The starting design was a 69-residue minibinder that laid two helices against phosphoribosyl-AMP cyclohydrolase. All structures and binding outcomes described here came from prediction, and none was measured experimentally.

Target sequence: MNAQDTRAQNTSAQGAGGRTDANPENWRELITVDADGLIPVIVQEATSRQVLMMAWMDVEAVERTLNGGRAVYWSRSRQEYWVKGETSGHIQRLVSLSLDCDADALLMEVDQTGPACHTLTPTCFTGRTISAD

Starting design: LSKKEILKALYARRQYLGQMAEDAEMELNKLKNDDSEEAKIKKAELKTEFAILISQIETTNAMIEAVNQ

A model of the two together, with the target as the first chain:
Amino acid sequence: MNAQDTRAQNTSAQGAGGRTDANPENWRELITVDADGLIPVIVQEATSRQVLMMAWMDVEAVERTLNGGRAVYWSRSRQEYWVKGETSGHIQRLVSLSLDCDADALLMEVDQTGPACHTLTPTCFTGRTISAD
Amino acid sequence: LSKKEILKALYARRQYLGQMAEDAEMELNKLKNDDSEEAKIKKAELKTEFAILISQIETTNAMIEAVNQ
């Protein structure tokens, strides 16, 4: 039986510098989800700074991502959770997760292994530019 | 066919194959805790389908690159 006594809170989890409106202990109170309980997330590669993809999360997906260190999304079309790269090995390891100014969108920085898109391109936008200077 | 028409067809093929690969991956996820004999057979079929789809996507990407030089 998984005891929930491991949830007894040790309040020592303060980050160095600690100056943010959001943190691991209050983000649930801050996020604004849509009518379906979802929030969009922009996913960016932490080193190259490339925007990799956009996806959706609910509170549980965010919780799983923060706890497990691997990106977990909600599939709107299939109505289920999915862990990025679980079959392909093209995993997304969490580096940081941030709210936007209205807390109705997220920015997730990840360490991407391999191509981020199921098309096997580095990003889901690779080769898909419709206008550029 | 023009270069533009060929690329359009290759992009459409890649999108289709990518969607099929994603669908197979998600079906595998639904079954990950199902240890029934029927589920084991279905997982093996899905893993094979996924591998084939990945190979087809890689080939399609190589064709796109070749057309673009």

The binder's first helix ran across a strand and neighbouring loops of the target. Its Asp23 and Glu27 formed salt bridges with the target's Arg78, Met26 lay against Arg78, Glu80 and Trp82, and Glu25 hydrogen-bonded to the backbone of Thr87 and Ser88. From the second helix, Phe50 rested on that same loop, while Ile54 and Ile57 covered the target's Leu120. Throughout, residues numbered above 69 belong to the target, and all substitutions were in the binder.

When Gly18→Leu was made in the first helix, predicted recognition of the target deteriorated. The glycine had only grazed the target's His118, and with leucine the binder could no longer be placed with confidence. The gap was probably too shallow for so large a side chain.

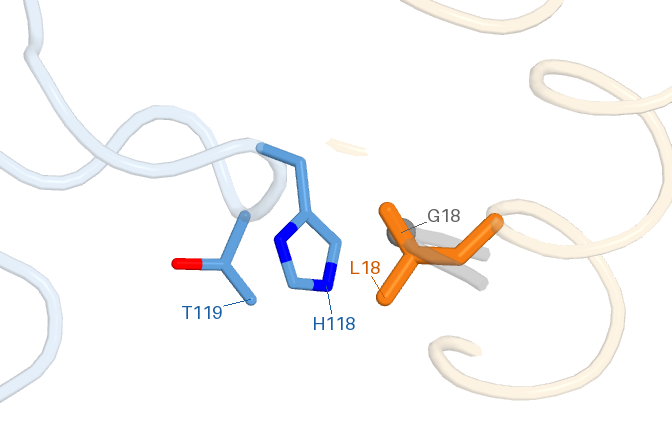
Gly18→Leu beside His118 and Thr119, with the old side chain in gray, the new one in orange and target residues in blue. These views use one predicted model apiece and draw its polar contacts as dashes; some don't hold up in repeat predictions, and the text doesn't count them.

Under Glu25→Tyr and Lys30→Thr together, predicted affinity went down, and no reliable pose emerged. The pair removed the carboxylate that had bonded to the Thr87 loop and the lysine that had lain against the target's Glu80, near the like-charged Arg78. Either change could have been responsible.

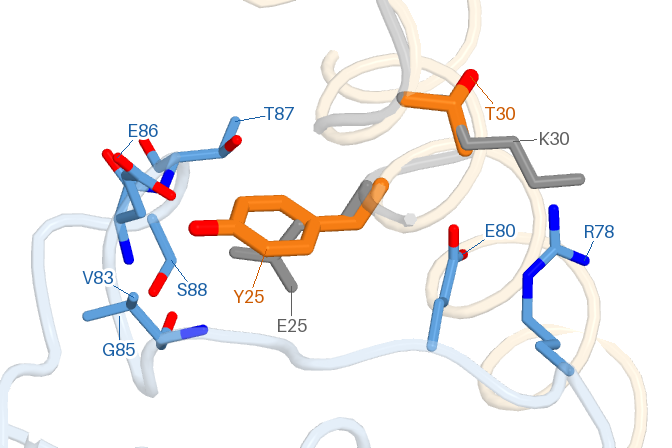
Glu25→Tyr and Lys30→Thr laid onto the earlier design's pose, near the target's Arg78, Glu80, Thr87 and Ser88.

Checked in silico, Gly18→Ala looked like an upgrade, and it became the best design so far. Where glycine had hardly reached the target, the new methyl group nestled against His118 and Thr119. Alanine apparently filled a space too small for leucine, and it also generally stabilises a helix better than glycine.

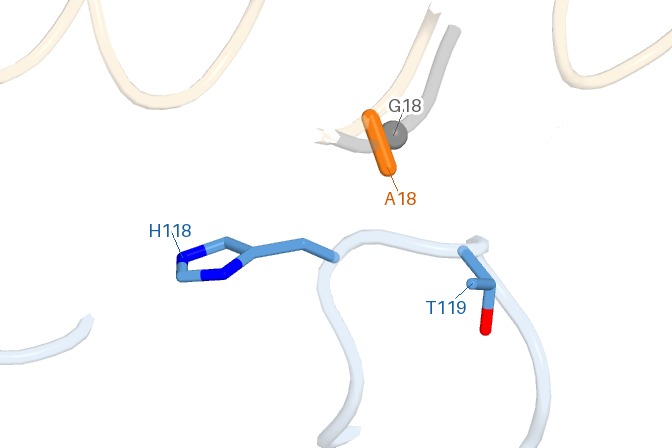
Gly18→Ala beside the target's His118 and Thr119.

With Glu25→Asp and Asn29→Pro added to the Ala18 design, the binder was expected to hold the target about as strongly, and neither was kept. Aspartate preserved the bond to the Thr87 backbone and added hydrogen bonds with Thr87 and His118. Proline leaned on the target's Glu86, which asparagine had only brushed. Its tendency to distort helices may have offset any gain.

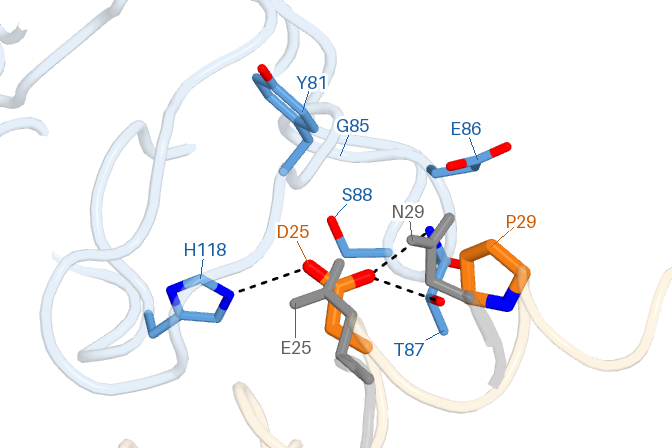
Glu25→Asp and Asn29→Pro near the target's Glu86, Thr87 and His118.

The next variant, Phe50→Leu in the second helix, left modelled binding largely alone and was set aside. Leucine did not keep the ring's contact with Thr87 and Ser88, and the binder also lost the Glu25 bond to the Thr87 backbone and the packing of Ile54 on Leu120. These contacts seemingly contributed little in this design.

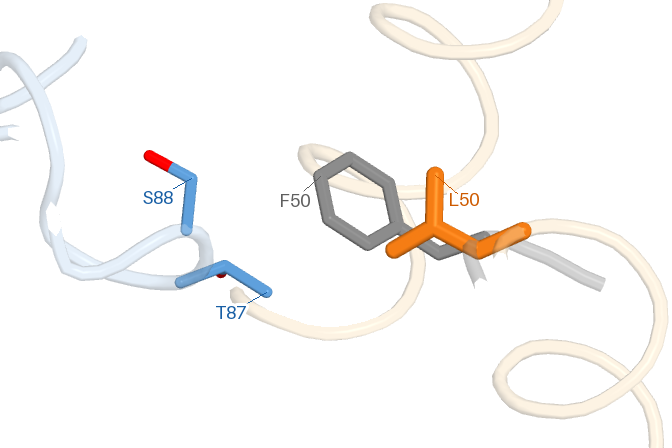
Phe50→Leu opposite the target's Thr87 and Ser88.

Predicted engagement of the target by the variant with Gln19→Leu and Met26→Lys waned sharply, leaving no dependable pose. Gln19 had only skimmed the target's Arg78, whereas Met26 had spanned Arg78, Glu80 and Trp82. A positive charge between an arginine and a tryptophan was a plausible cause, although it was not tested alone.

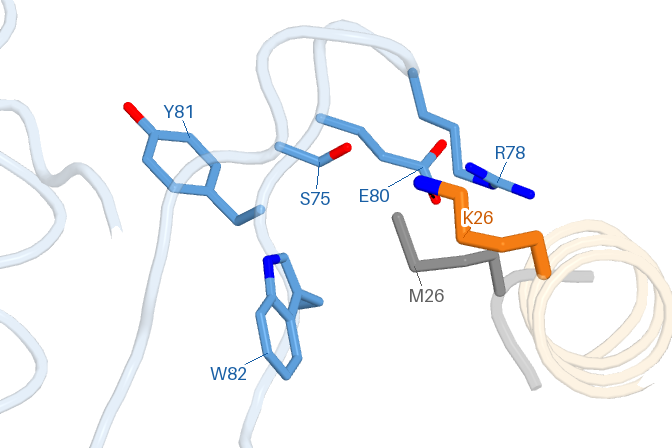
Met26→Lys near the target's Arg78, Glu80 and Trp82.

When Ala18→Arg and Met26→Phe were made together, computed recognition deteriorated severely, and the binder's position became uncertain. Arginine may have crowded His118 and Thr119, as leucine seemed to, and a rigid ring may have fitted poorly where flexible methionine had lain against Trp82. The two effects could not be separated.

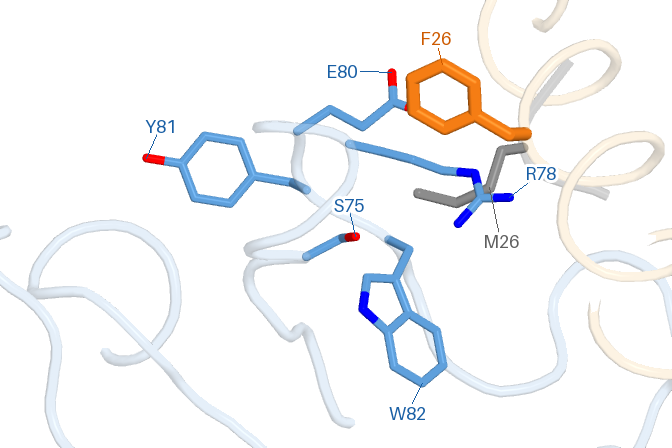
Met26→Phe laid onto the earlier design's pose, near the target's Arg78, Glu80 and Trp82.

Under Asn29→Gln and Phe50→Tyr, predicted affinity went up, and both were carried forward. Asparagine had scarcely met the target, but glutamine, longer by a methylene, hydrogen-bonded to the backbone of Tyr81 and Val83. An amide suits such exposed strand backbone because it can both donate and accept hydrogen bonds. Tyrosine kept the ring's contact with Thr87 and Ser88, while Glu25 lost its bond to the Thr87 backbone. The gain could be assigned only to the pair.

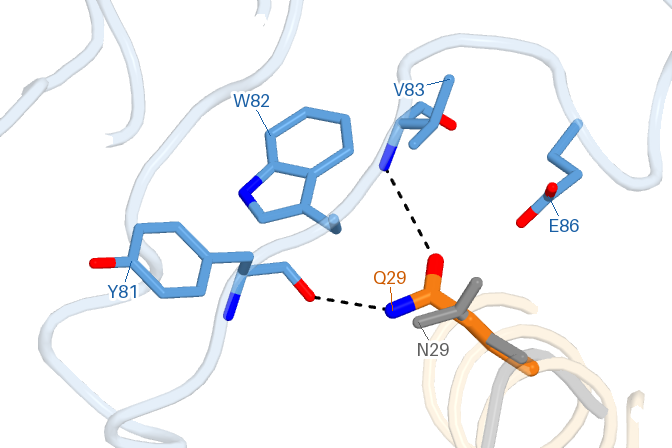
Asn29→Gln beside the target's Tyr81, Trp82 and Val83.

Evaluated computationally, Glu22→Phe appeared to be an improvement and gave the new best design so far. The glutamate had formed a salt bridge with the target's Arg78, whereas the ring settled among Ser75, Arg78, Trp82 and His118. Aromatic rings pack well against tryptophan, histidine and the flat guanidinium of arginine, which probably outweighed the lost ion pair. The binder's Glu27 also regained its salt bridge with Arg78, although Lys30 came close to that positive charge.

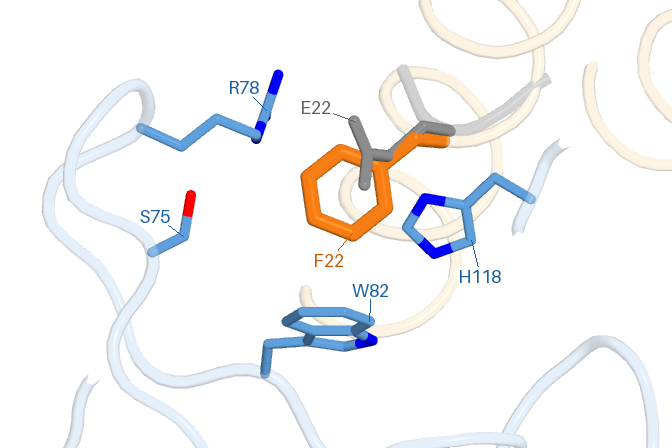
Glu22→Phe among the target's Ser75, Arg78, Trp82 and His118.

Edited by Glu25→Gln, this design was predicted to bind far less strongly. Glutamine rested on the target's Thr87 just as glutamate had, and the only loss was the packing of the binder's Lys32 on Glu86, so the contacts hardly explained the drop. Since aspartate had been tolerated in an earlier pair and tyrosine had appeared in a weaker one, the negative charge may have mattered.

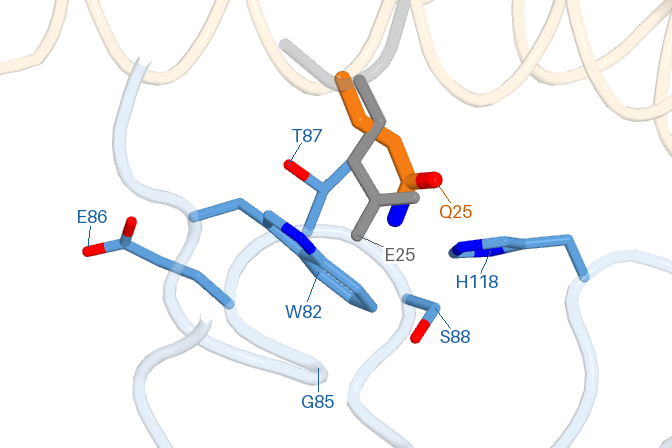
Glu25→Gln near the target's Glu86, Thr87 and His118.

The combination of Arg14→Lys and Leu28→Arg greatly worsened modelled binding and yielded no trustworthy pose. Arg14 had lain on the target's Thr119 despite the nearby Arg128, and Leu28 had only glanced off Thr87. Loss of the broad guanidinium or the added positive charge near the Thr87 loop could each have contributed.

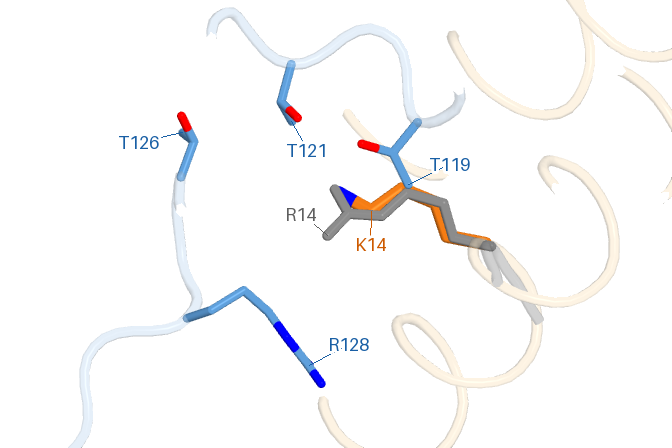
Arg14→Lys near the target's Thr119 and Arg128.

For the variant with Arg14→His and Lys32→Arg, computed engagement fell steeply. The contacts offered no explanation. Histidine stayed on Thr119 and hydrogen-bonded to its backbone and to Arg128, while Arg32 retained the packing and salt bridge with Glu86. The binder's Glu25 even gained a bond to His118, and Gln29 reached the side of Val83. Both variants lacking Arg14 had now fared poorly, though each carried another substitution.

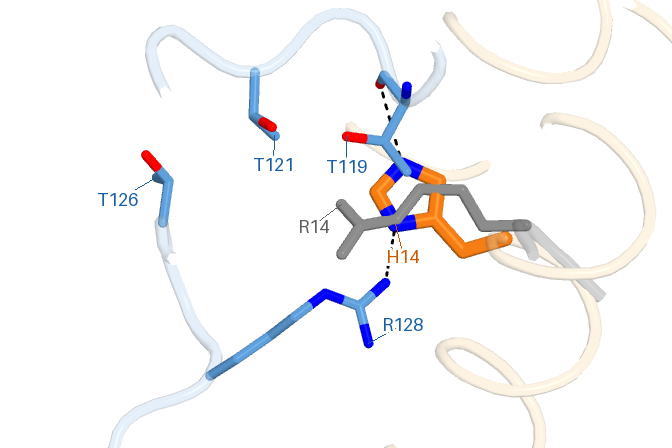
Arg14→His near the target's Thr119 and Arg128.

Once Ala18→Thr was introduced, predicted recognition declined. Threonine touched the target's His118 and Thr119 as alanine had, but the binder's Lys32 no longer packed against Glu86. A β-branched side chain was probably too bulky here, and is also less favourable in a helix.

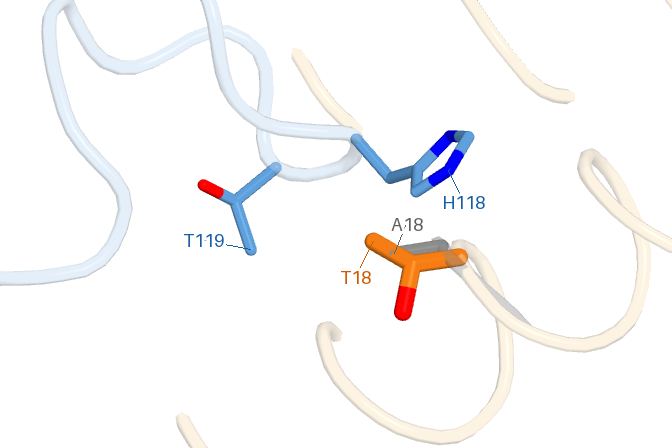
Ala18→Thr beside the target's His118 and Thr119.

Under Ile54→Tyr and Ile57→Ala in the second helix, expected affinity dropped a long way. Tyrosine kept contact with the target's Leu120 and reached His90, and Tyr50 gained contact with Ser88, but alanine held only Leu120 and gave up Thr119. The binder's Tyr11 also lost its bond to the Gly127 backbone and its packing on Arg128, from which Arg14 moved away. Reshaping this hydrophobic patch may have shifted the way both helices sat.

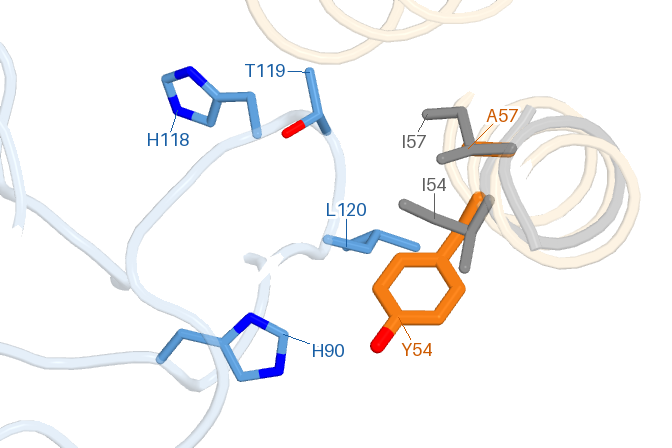
Ile54→Tyr and Ile57→Ala near the target's His90, Thr119 and Leu120.

In silico, Gln29→Leu looked like a downgrade. Leucine could not bond to the backbone of the target's Tyr81 and Val83 and lay against Glu86 instead, where the binder's Lys32 lost its packing. This single substitution supported the inference that the glutamine amide was useful.

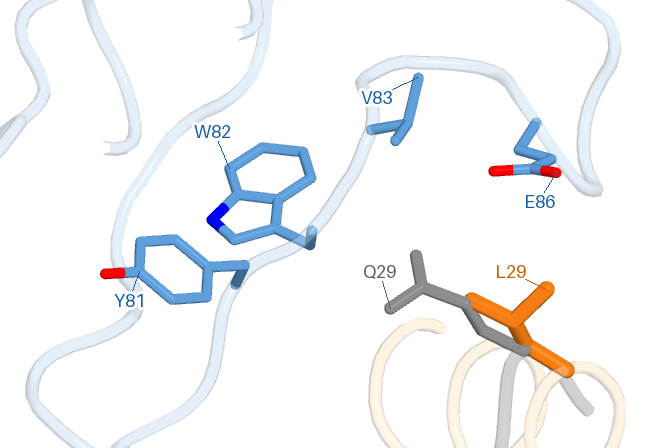
Gln29→Leu near the target's Tyr81, Val83 and Glu86.

Given Ala21→Leu and Glu27→Asp, the binder was predicted to bind more strongly, and this became the best design so far. Leucine reached the target's His118, which alanine had not steadily touched, and the shorter aspartate maintained the salt bridge with Arg78. The binder's Glu25 gained a hydrogen bond to His118 and another through its own backbone to Thr87, and Gln29 packed against Val83, while Glu58 left Leu120. Fuller enclosure of His118 was a plausible reason, but neither substitution was isolated.

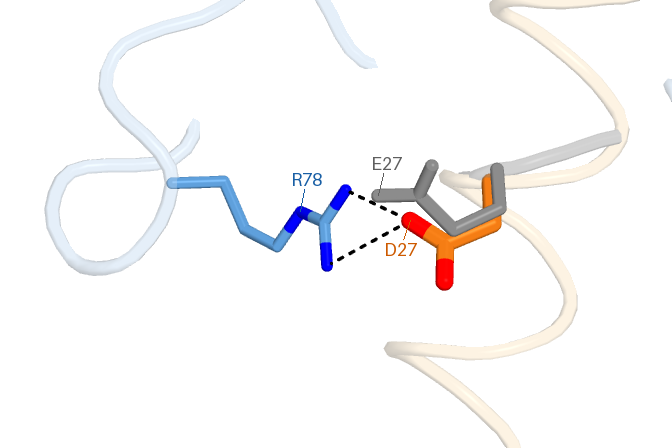
Glu27→Asp beside the target's Arg78.

The pairing of Lys30→Arg and Thr48→Glu made little difference to modelled binding and was not adopted. Arginine kept the salt bridge with the target's Glu80, though not the packing, and remained near Arg78. Position 48, in the second helix, had no lasting contact with the target before or after.

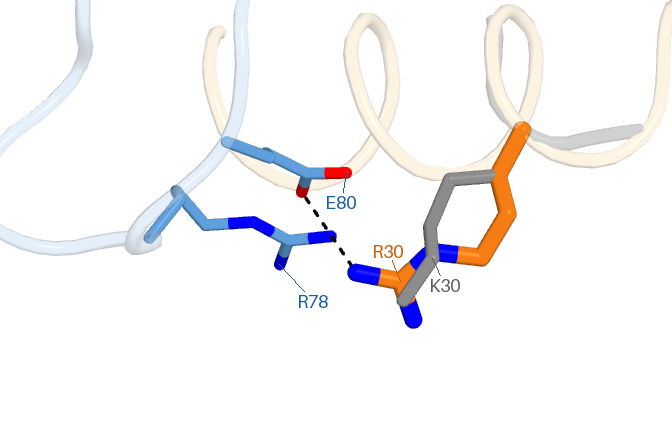
Lys30→Arg near the target's Arg78 and Glu80.

Predicted engagement by the variant with Thr48→Glu alone persisted essentially unchanged, and it too was dropped. The side chain again stayed clear of the target, which suggested that Lys30→Arg had also been roughly neutral.

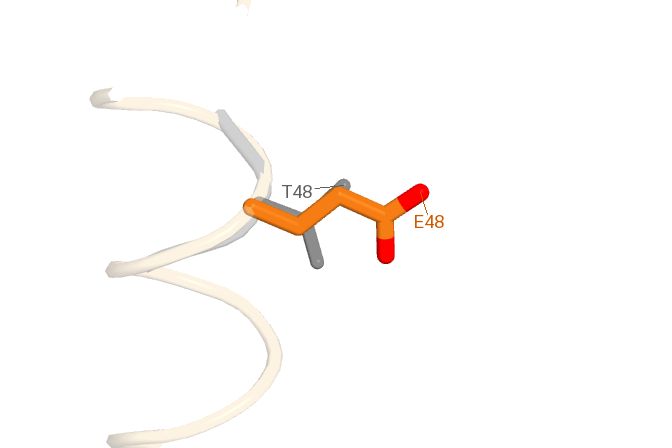
Thr48→Glu, with no target residue close enough to be drawn.

When Leu1→Gln and Ala51→Glu were made, computed recognition continued much as before, and they were not retained. Neither the terminal loop position nor the one in the second helix made steady contact with the target, with either side chain.

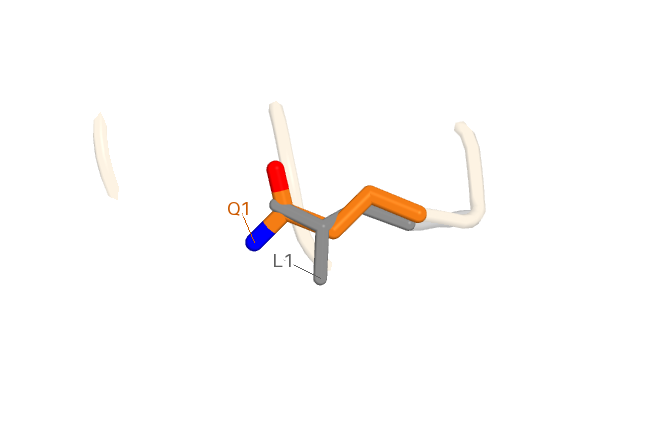
Leu1→Gln, with no target residue near enough to be shown.

The best design overall therefore carried Gly18→Ala, Ala21→Leu, Glu22→Phe, Glu27→Asp, Asn29→Gln and Phe50→Tyr. It was predicted to bind far better than the starting design, with a confidently modelled interface.

Final design: LSKKEILKALYARRQYLAQMLFDAEMDLQKLKNDDSEEAKIKKAELKTEYAILISQIETTNAMIEAVNQ

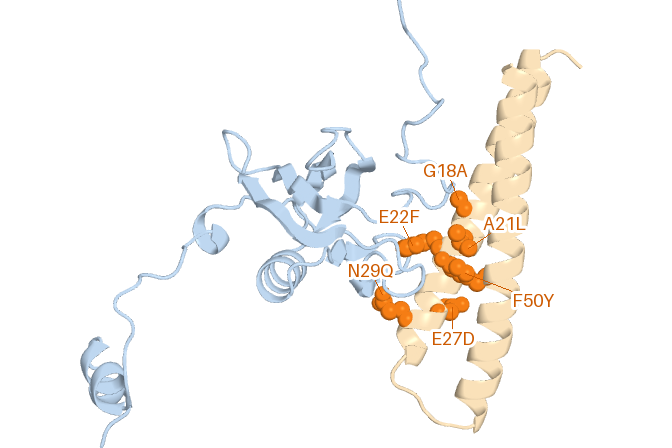
The whole final complex, with the target in pale blue, the binder in pale orange and the side chains that differ from the start as orange spheres.

Taken together, the predictions favoured a first helix fitted closely around the target's His118 and Trp82, with a small alanine at binder position 18, an aromatic ring at 22 and, less certainly, leucine at 21 and methionine at 26. Around this core they favoured an acid at 25 by the Thr87 loop, glutamine at 29 for the strand backbone, acids at 23 and 27 facing Arg78, and basic residues at 30 and 32 facing Glu80 and Glu86. The best design also kept Tyr11 and Arg14 by the Thr119–Arg128 loop, isoleucines at 54 and 57 over Leu120, and Asn61 bonded to the Thr119 backbone, while positions 1, 48, 50 and 51 appeared tolerant. The predictions disfavoured side chains larger than alanine at 18, a neutral amide at 25 and leucine at 29. On the weaker evidence of paired substitutions, they also argued against replacing Arg14, Met26 or the isoleucines over Leu120.